Engineer: A phenylalanine sits on a strand of our target, the ATP synthase F1 epsilon subunit from an unclassified Veillonella, facing an 80-residue minibinder.

Target: MSEGKTMHLDVITPDKKAFSGEVKFVVVRTELGELGILPRHADLVAALEIAPLRIDLPDGTRQFMANFGGFMEIKNNVITIVTPNCELPDESTKTVPNALKHVRKNV

Starting binder: NLEEEEGEEGSEEEEEEEELELYLRVLRRLVRFIEMTRFFIEFGKKNGKDRKKIEKAERDLEWLEEFKVKTEEKIRKALQ

The predicted pose of the binder on its target:
């Protein structure tokens, strides 16, 4: 298989592009359960739950975002998430919103 | 040659083209998700099924429609 160790992720809200860039691993919570996504994942459409979105960057760093639902499409090694809201933990309040405090971070 | 950046860094024009392509893709997804959601609502109401899922779908439709309008505005500005 190719040496492609990355895929492209776009996380888009009505107001902003919350994330856009190369990533090597993404964990989302769908209505059917948690899904870990590696590069060249099969095409997929899924509805997302309110839960942390985990992003592993090519340099090895791990980011989390608070995702408030929406829909995801994987196509041709591109993940597109459209969501009503997606926030960084330190974005507006420097704290994780209450709705997400009960979600495990280690998944 | 490895120490000089070959002038392939993104320009403002390239960045605007990438943004346009992104929002065109987003618009296509939104249209499809809206159609699926409307169908799900209509079918579920006619068959009296899964009231909680219908209510969630109705909330999804509202923000999806708003999202579509905002996305169309971004595209319109990019084509100006």
């Amino acid at each position: 298989m190719s040496e492609g160790k990355t895929m492209h992720l776009d996380v888009i809200t009505p107001d902003k592009k919350a994330f856009s860039g190369e990533v090597k691993f993404v964990v989302v919570r769908t209505e059917l359960g948690e899904l870990g996504i590696l590069p060249r994942h099969a095409d997929l459409v899924a509805a997302l739950e309110i839960a942390p979105l985990r992003i592993d960057l090519p340099d090895g760093t791990r980011q989390f975002m608070a995702n408030f639902g929406g829909f995801m499409e994987i196509k041709n090694n591109v993940i597109t998430i459209v969501t009503p809201n997606c926030e960084l933990p330190d974005e507006s309040t420097k704290t994780v919103p209450n709705a997400l405090k009960h979600v495990r971070k280690n998944v | 040659n490895l120490e000089e950046e070959e002038g392939e860094e993104g320009s403002e024009e390239e960045e605007e083209e990438e943004e346009l392509e992104l929002y065109l893709r987003v618009l296509r997804r939104l249209v499809r998700f809206i159609e699926m959601t409307r169908f799900f609502i209509e079918f579920g109401k006619k068959n009296g099924k899964d009231r909680k899922k219908i209510e969630k779908a109705e909330r999804d439709l509202e923000w999806l429609e708003e999202f579509k309008v905002k996305t169309e505005e971004k595209i319109r500005k990019a084509l100006q």

Analyst: That is target F71, beside a nonpolar stretch of I12, P14 and V82, with charged D10, D15, K17 and E73 around it. Two binder helices lie across this surface. Every structure and outcome here is computed, not measured.

Engineer: In the first round, is R25Q/D60S/L64M/F67M a neutral change to the binder?

Analyst: No, it's predicted to be very detrimental, and the complex has no reliable pose. The edits replace R25, which pairs with target D10, and residues covering target F71, I12 and P14. Flexible methionine may substitute poorly for F67's ring, but the causes can't be separated.

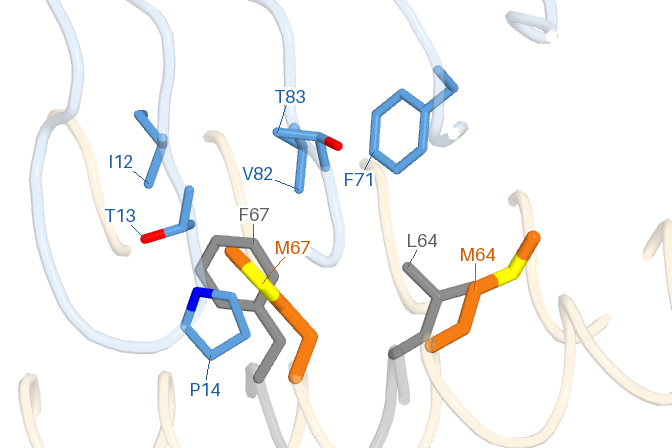
F67M and L64M near target I12, P14, F71 and V82, with old side chains gray, new ones orange and target residues blue. Dashes in these pictures mark polar contacts in a single prediction; only those that persist from model to model count as bonds in the text.

Engineer: Is N1D/E6A/E19D/R32M a stronger or weaker binder than the parent?

Analyst: Stronger, by prediction, so it becomes the parent. Positions 1 and 6 make no lasting contact, and D19 keeps the salt bridge to target K17. M32 gives up a bridge to target E73 and only grazes it and V45. These contacts don't explain the gain.

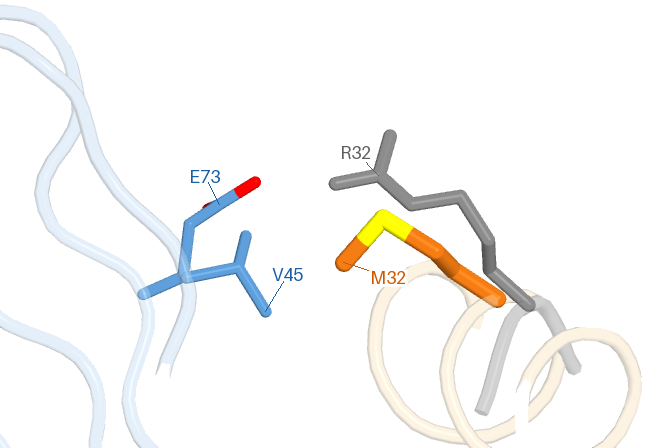
R32M near target V45 and E73.

Engineer: Is L22E/Y23L/D60E/F67P an improvement?

Analyst: No, it's a large predicted step backward, without a dependable pose. L22E puts an acid where leucine meets target I12 and acidic D10. F67P removes a ring and probably disrupts the second helix.

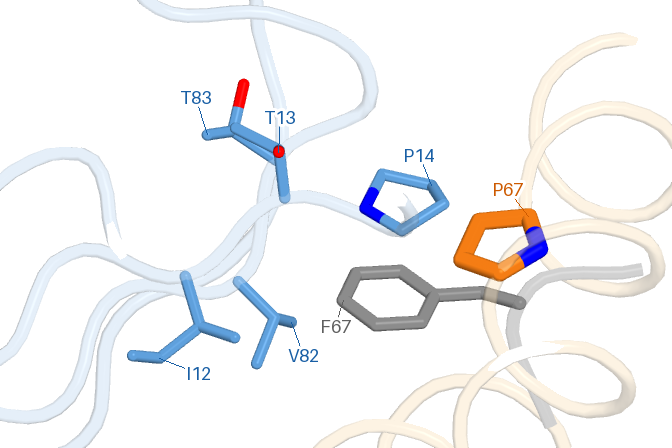
F67P, laid onto the parent's pose, near target I12, P14 and V82.

Engineer: Does E18A/R29L/K74R leave binding unchanged?

Analyst: No, predicted binding rises sharply, and this is the new parent. L29 rests against target E73 and T80, while binder R28 takes over the E73 salt bridge. R74 hydrogen-bonds to the target backbone at D15 as well as P14, and A18 stays clear. Nonpolar packing and arginine's wider reach may both help.

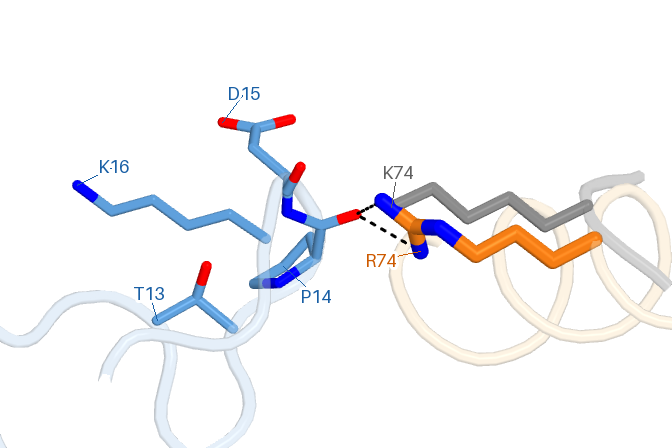
K74R beside target P14 and D15.

Engineer: Does R25N/L29R give better affinity?

Analyst: No, much poorer modelled affinity. N25 loses target D10 and T80, probably being too short and lacking charge. R29 pairs with target E73 but lies near like-charged K75, and binder R28's bridge disappears.

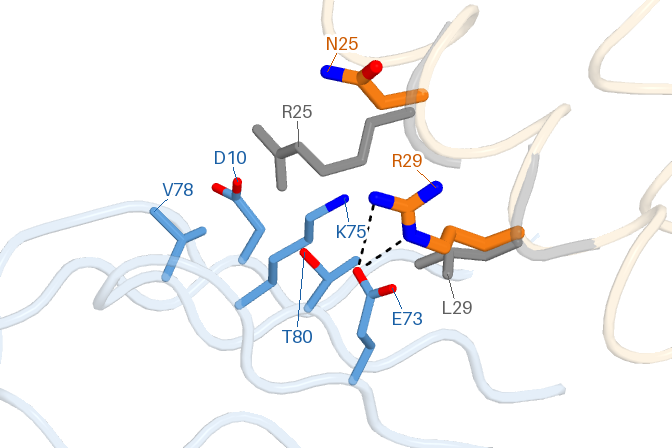
L29R and R25N near target D10, E73, K75 and T80.

Engineer: Does L29V/K49G retain less affinity than the parent?

Analyst: No, it's predicted to hold more, and both edits carry forward. V29 keeps target E73 and T80 and adds V82. Binder M32 settles onto target V45, and F33 trades V82 for M72. Compact valine may seat the helix better, though G49, in a loop away from the target, could contribute.

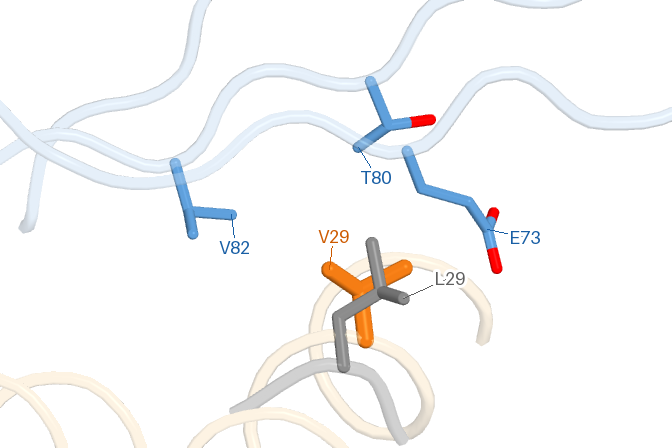
L29V against target E73, T80 and V82.

Engineer: Is V29A/T37V/D60N/R74K neutral?

Analyst: No, it's computed to be highly detrimental. Alanine seems too small, losing target T80 and V82, and K74 lets go of the target backbone. Binder R25 also loses its hydrogen bond, while V37 and N60 both touch target F71.

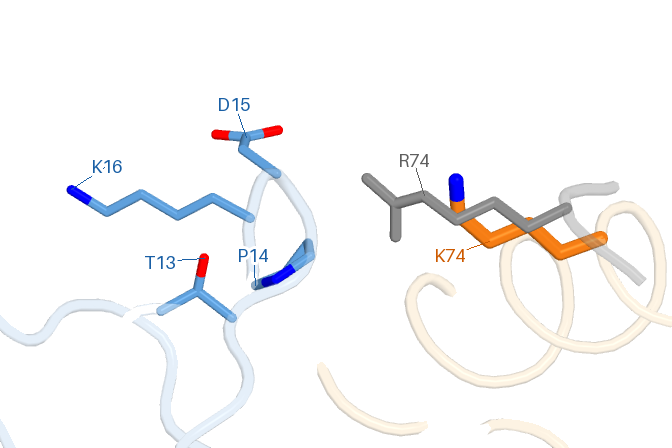
R74K beside target P14 and D15.

Engineer: Is F33V/T37V/F67I stronger or weaker?

Analyst: Weaker, in the prediction. V33 keeps target F71 but loses V45 and M72, and I67 no longer reaches target V82. V37's packing on F71 apparently can't make up for the smaller side chains.

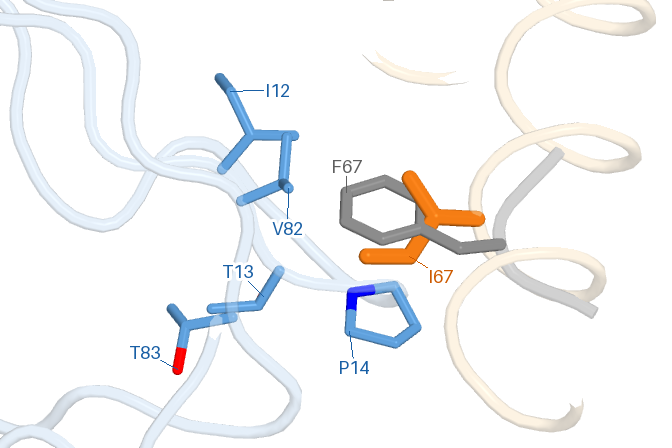
F67I near target I12, P14 and V82.

Engineer: Does L22F/F33S/L64I/K70W improve on the parent?

Analyst: No, it's predicted to fall far behind. F22 and I64 keep their partners, but S33 retains only target F71, and W70 forfeits the bridge to target D15. Binder D19 loses its bridge too, and D60 and W63 leave F71, so the damage seems widespread.

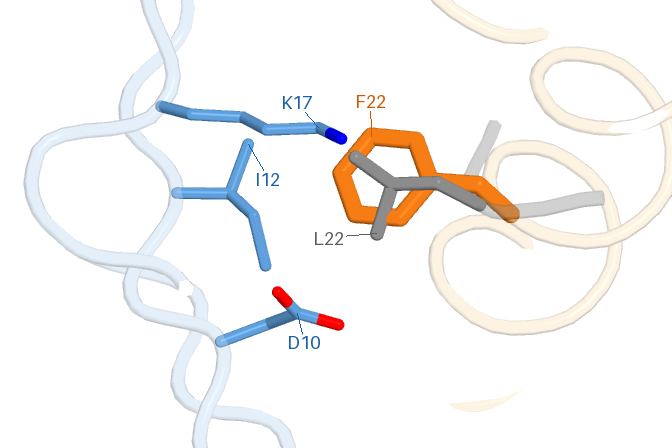
L22F against target D10, I12 and K17.

Engineer: Is binding unchanged with D19T/R28M/W63F/K70M?

Analyst: No, computed binding drops steeply. The uncharged replacements give up salt bridges to target K17, E73 and D15. F63, smaller than tryptophan, touches target P14 but loses G70, F71 and V82. Either kind of loss could matter.

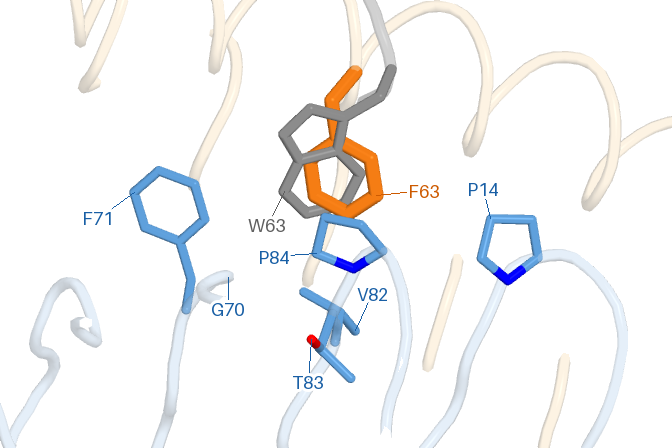
W63F near target P14, F71, V82 and P84.

Engineer: Does R25L/L30Y/M32L/K70R bring better affinity?

Analyst: No, far poorer predicted affinity, and the binder's placement is uncertain. Leucine can't reproduce R25's polar links to target D10 and T80, and tyrosine may crowd the spot where L30 meets target V82.

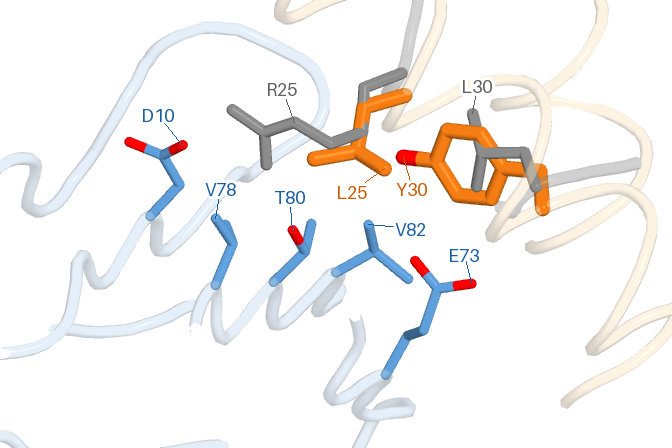
R25L and L30Y near target D10, T80 and V82.

Engineer: Does D19I/V29W/W63Y retain less affinity?

Analyst: Yes, much less is expected, with no trustworthy pose. I19 can't pair with target K17, tryptophan probably overfills valine's space, and tyrosine offers less surface than W63 spreads over target F71 and P84.

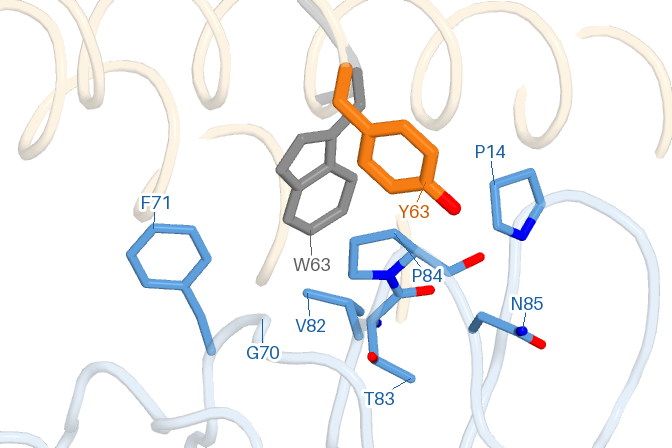
W63Y, laid onto the parent's pose, near target F71, V82 and P84.

Engineer: Is F33Y/L64V/F67W a neutral change?

Analyst: No, it's modelled as detrimental. W67 adds target T83, but V64 falls short of target F71, and Y33 exchanges target V45 and M72 for G70. The binder shifts and D19's bridge breaks, perhaps to accommodate the larger side chains.

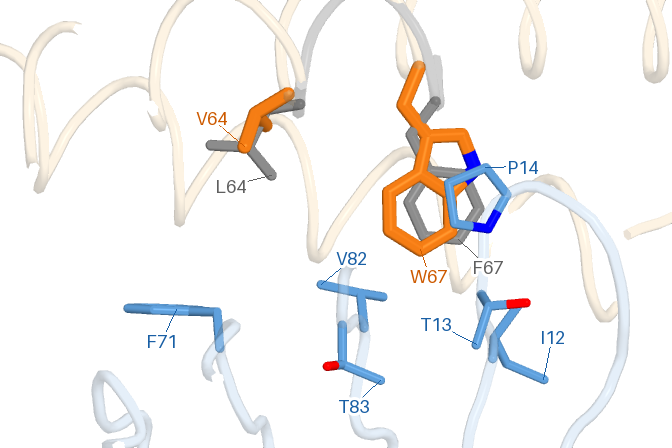
F67W and L64V near target P14, F71, V82 and T83.

Engineer: Is F33L/L64I/F67Y stronger or weaker?

Analyst: Far weaker by prediction, and no pose is convincing. These conservative-looking edits all alter residues covering target F71 or the I12 and P14 patch. Shape may matter here as much as hydrophobicity.

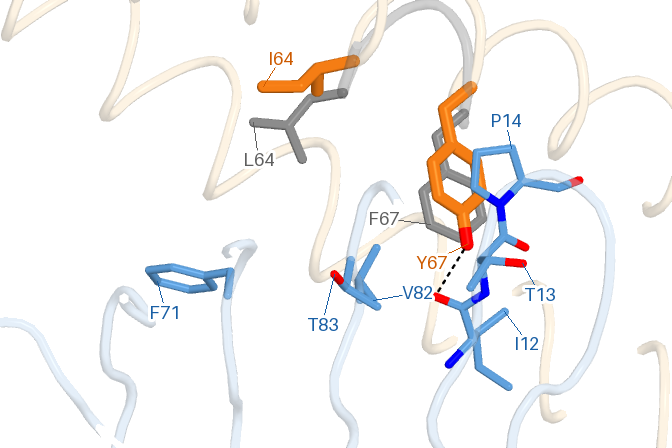
F67Y and L64I near target I12, P14 and F71.

Engineer: Is D1N/V29R/R74K an improvement?

Analyst: No, it's a major predicted setback. R29 bridges to target E73, but approaches K75 and loses valine's packing on T80 and V82, which suggests a poor trade. K74 holds the target backbone only at D15, and position 1 remains out of contact.

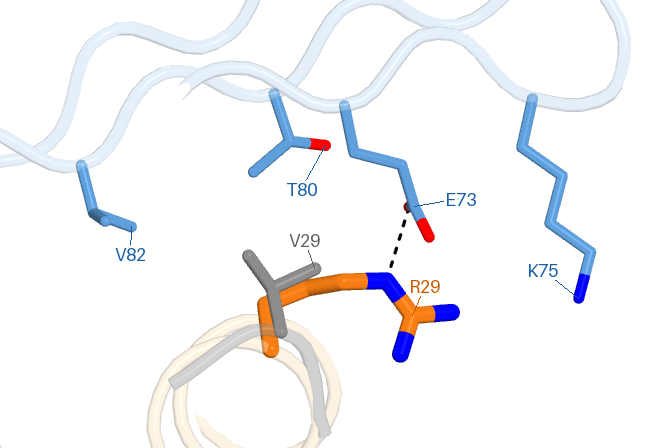
V29R near target E73, K75, T80 and V82.

Engineer: Does R25K/M36K leave binding unchanged?

Analyst: Yes, predicted binding is about the same, and the parent stays. K25 preserves the bridge to target D10 and the hydrogen bond to T80, so either long, positive side chain appears to serve. Position 36 merely brushes target V45 either way.

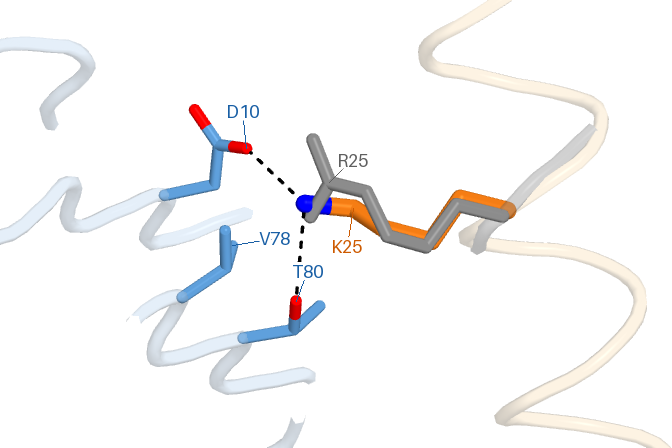
R25K near target D10, V78 and T80.

Engineer: Does V29A/D60N/F67L/R74K give better affinity?

Analyst: No, computed affinity is far poorer. A29 and K74 again shed their packing and backbone bonds, while L67 loses target I12 and T13. N60 still touches target F71. The shorter side chains probably leave too much uncovered.

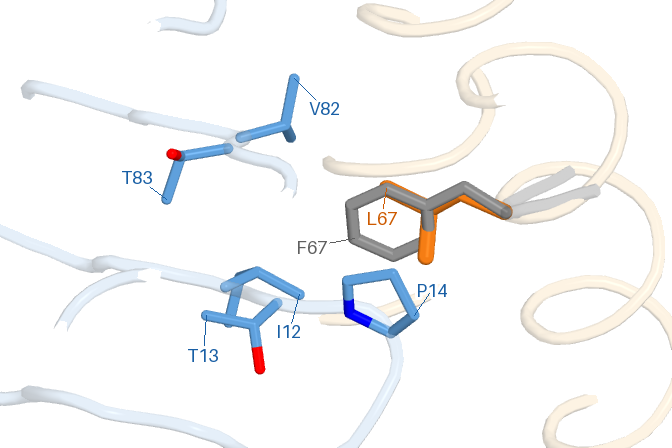
F67L near target I12, T13, P14 and V82.

Engineer: Does R28Q/L30F/D60S/L64I retain less affinity?

Analyst: Yes, far less is predicted, and the pose is unresolved. Glutamine removes the charge that pairs with target E73, and the other edits reshape residues lying on target V82 and F71. None can be singled out.

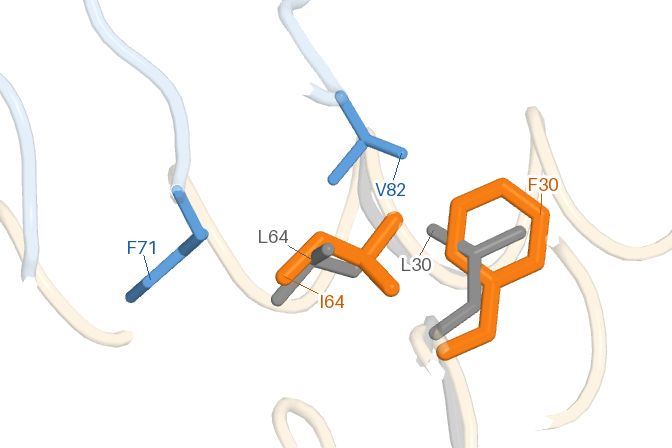
L30F and L64I near target F71 and V82.

Engineer: Which design comes out best?

Analyst: The parent from round six, carrying N1D/E6A/E18A/E19D/R29V/R32M/K49G/K74R. Its predicted binding is far better than the start's, with a confidently modelled interface.

Final binder: DLEEEAGEEGSEEEEEEADLELYLRVLRVLVMFIEMTRFFIEFGKKNGGDRKKIEKAERDLEWLEEFKVKTEERIRKALQ

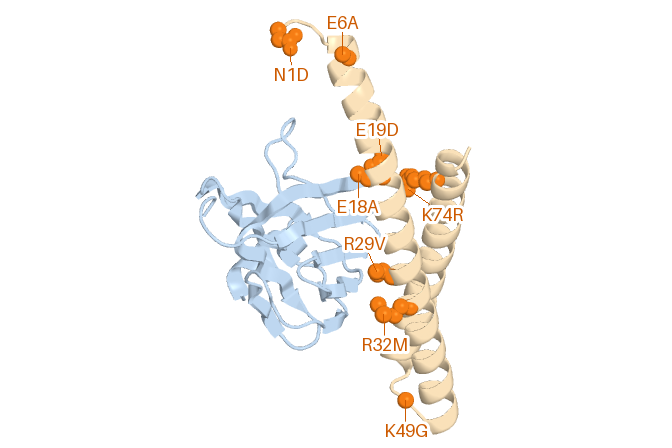
The final complex, target pale blue and binder pale orange, with side chains that differ from the start as orange spheres.

Engineer: So what does this target want from a binder?

Analyst: The predictions favor a closely fitted nonpolar center, though every round combines edits, so individual preferences are inferences. Binder F33, W63 and L64 surround target F71, F67 spans target I12 to P14 and V82, and L22 and V26 cover I12. Position 29 suits a modest aliphatic residue, with valine in the best design and L30 beside it on target V82.

Around the rim, they favor an acid at 19 for target K17, arginine or lysine at 25 for target D10 and T80, R28 for target E73, K70 for target D15, and R74 for the target's P14 and D15 backbone. They argue against stripping those charges, resizing the central aromatics, putting proline in the second helix, or placing alanine, tryptophan or arginine at 29.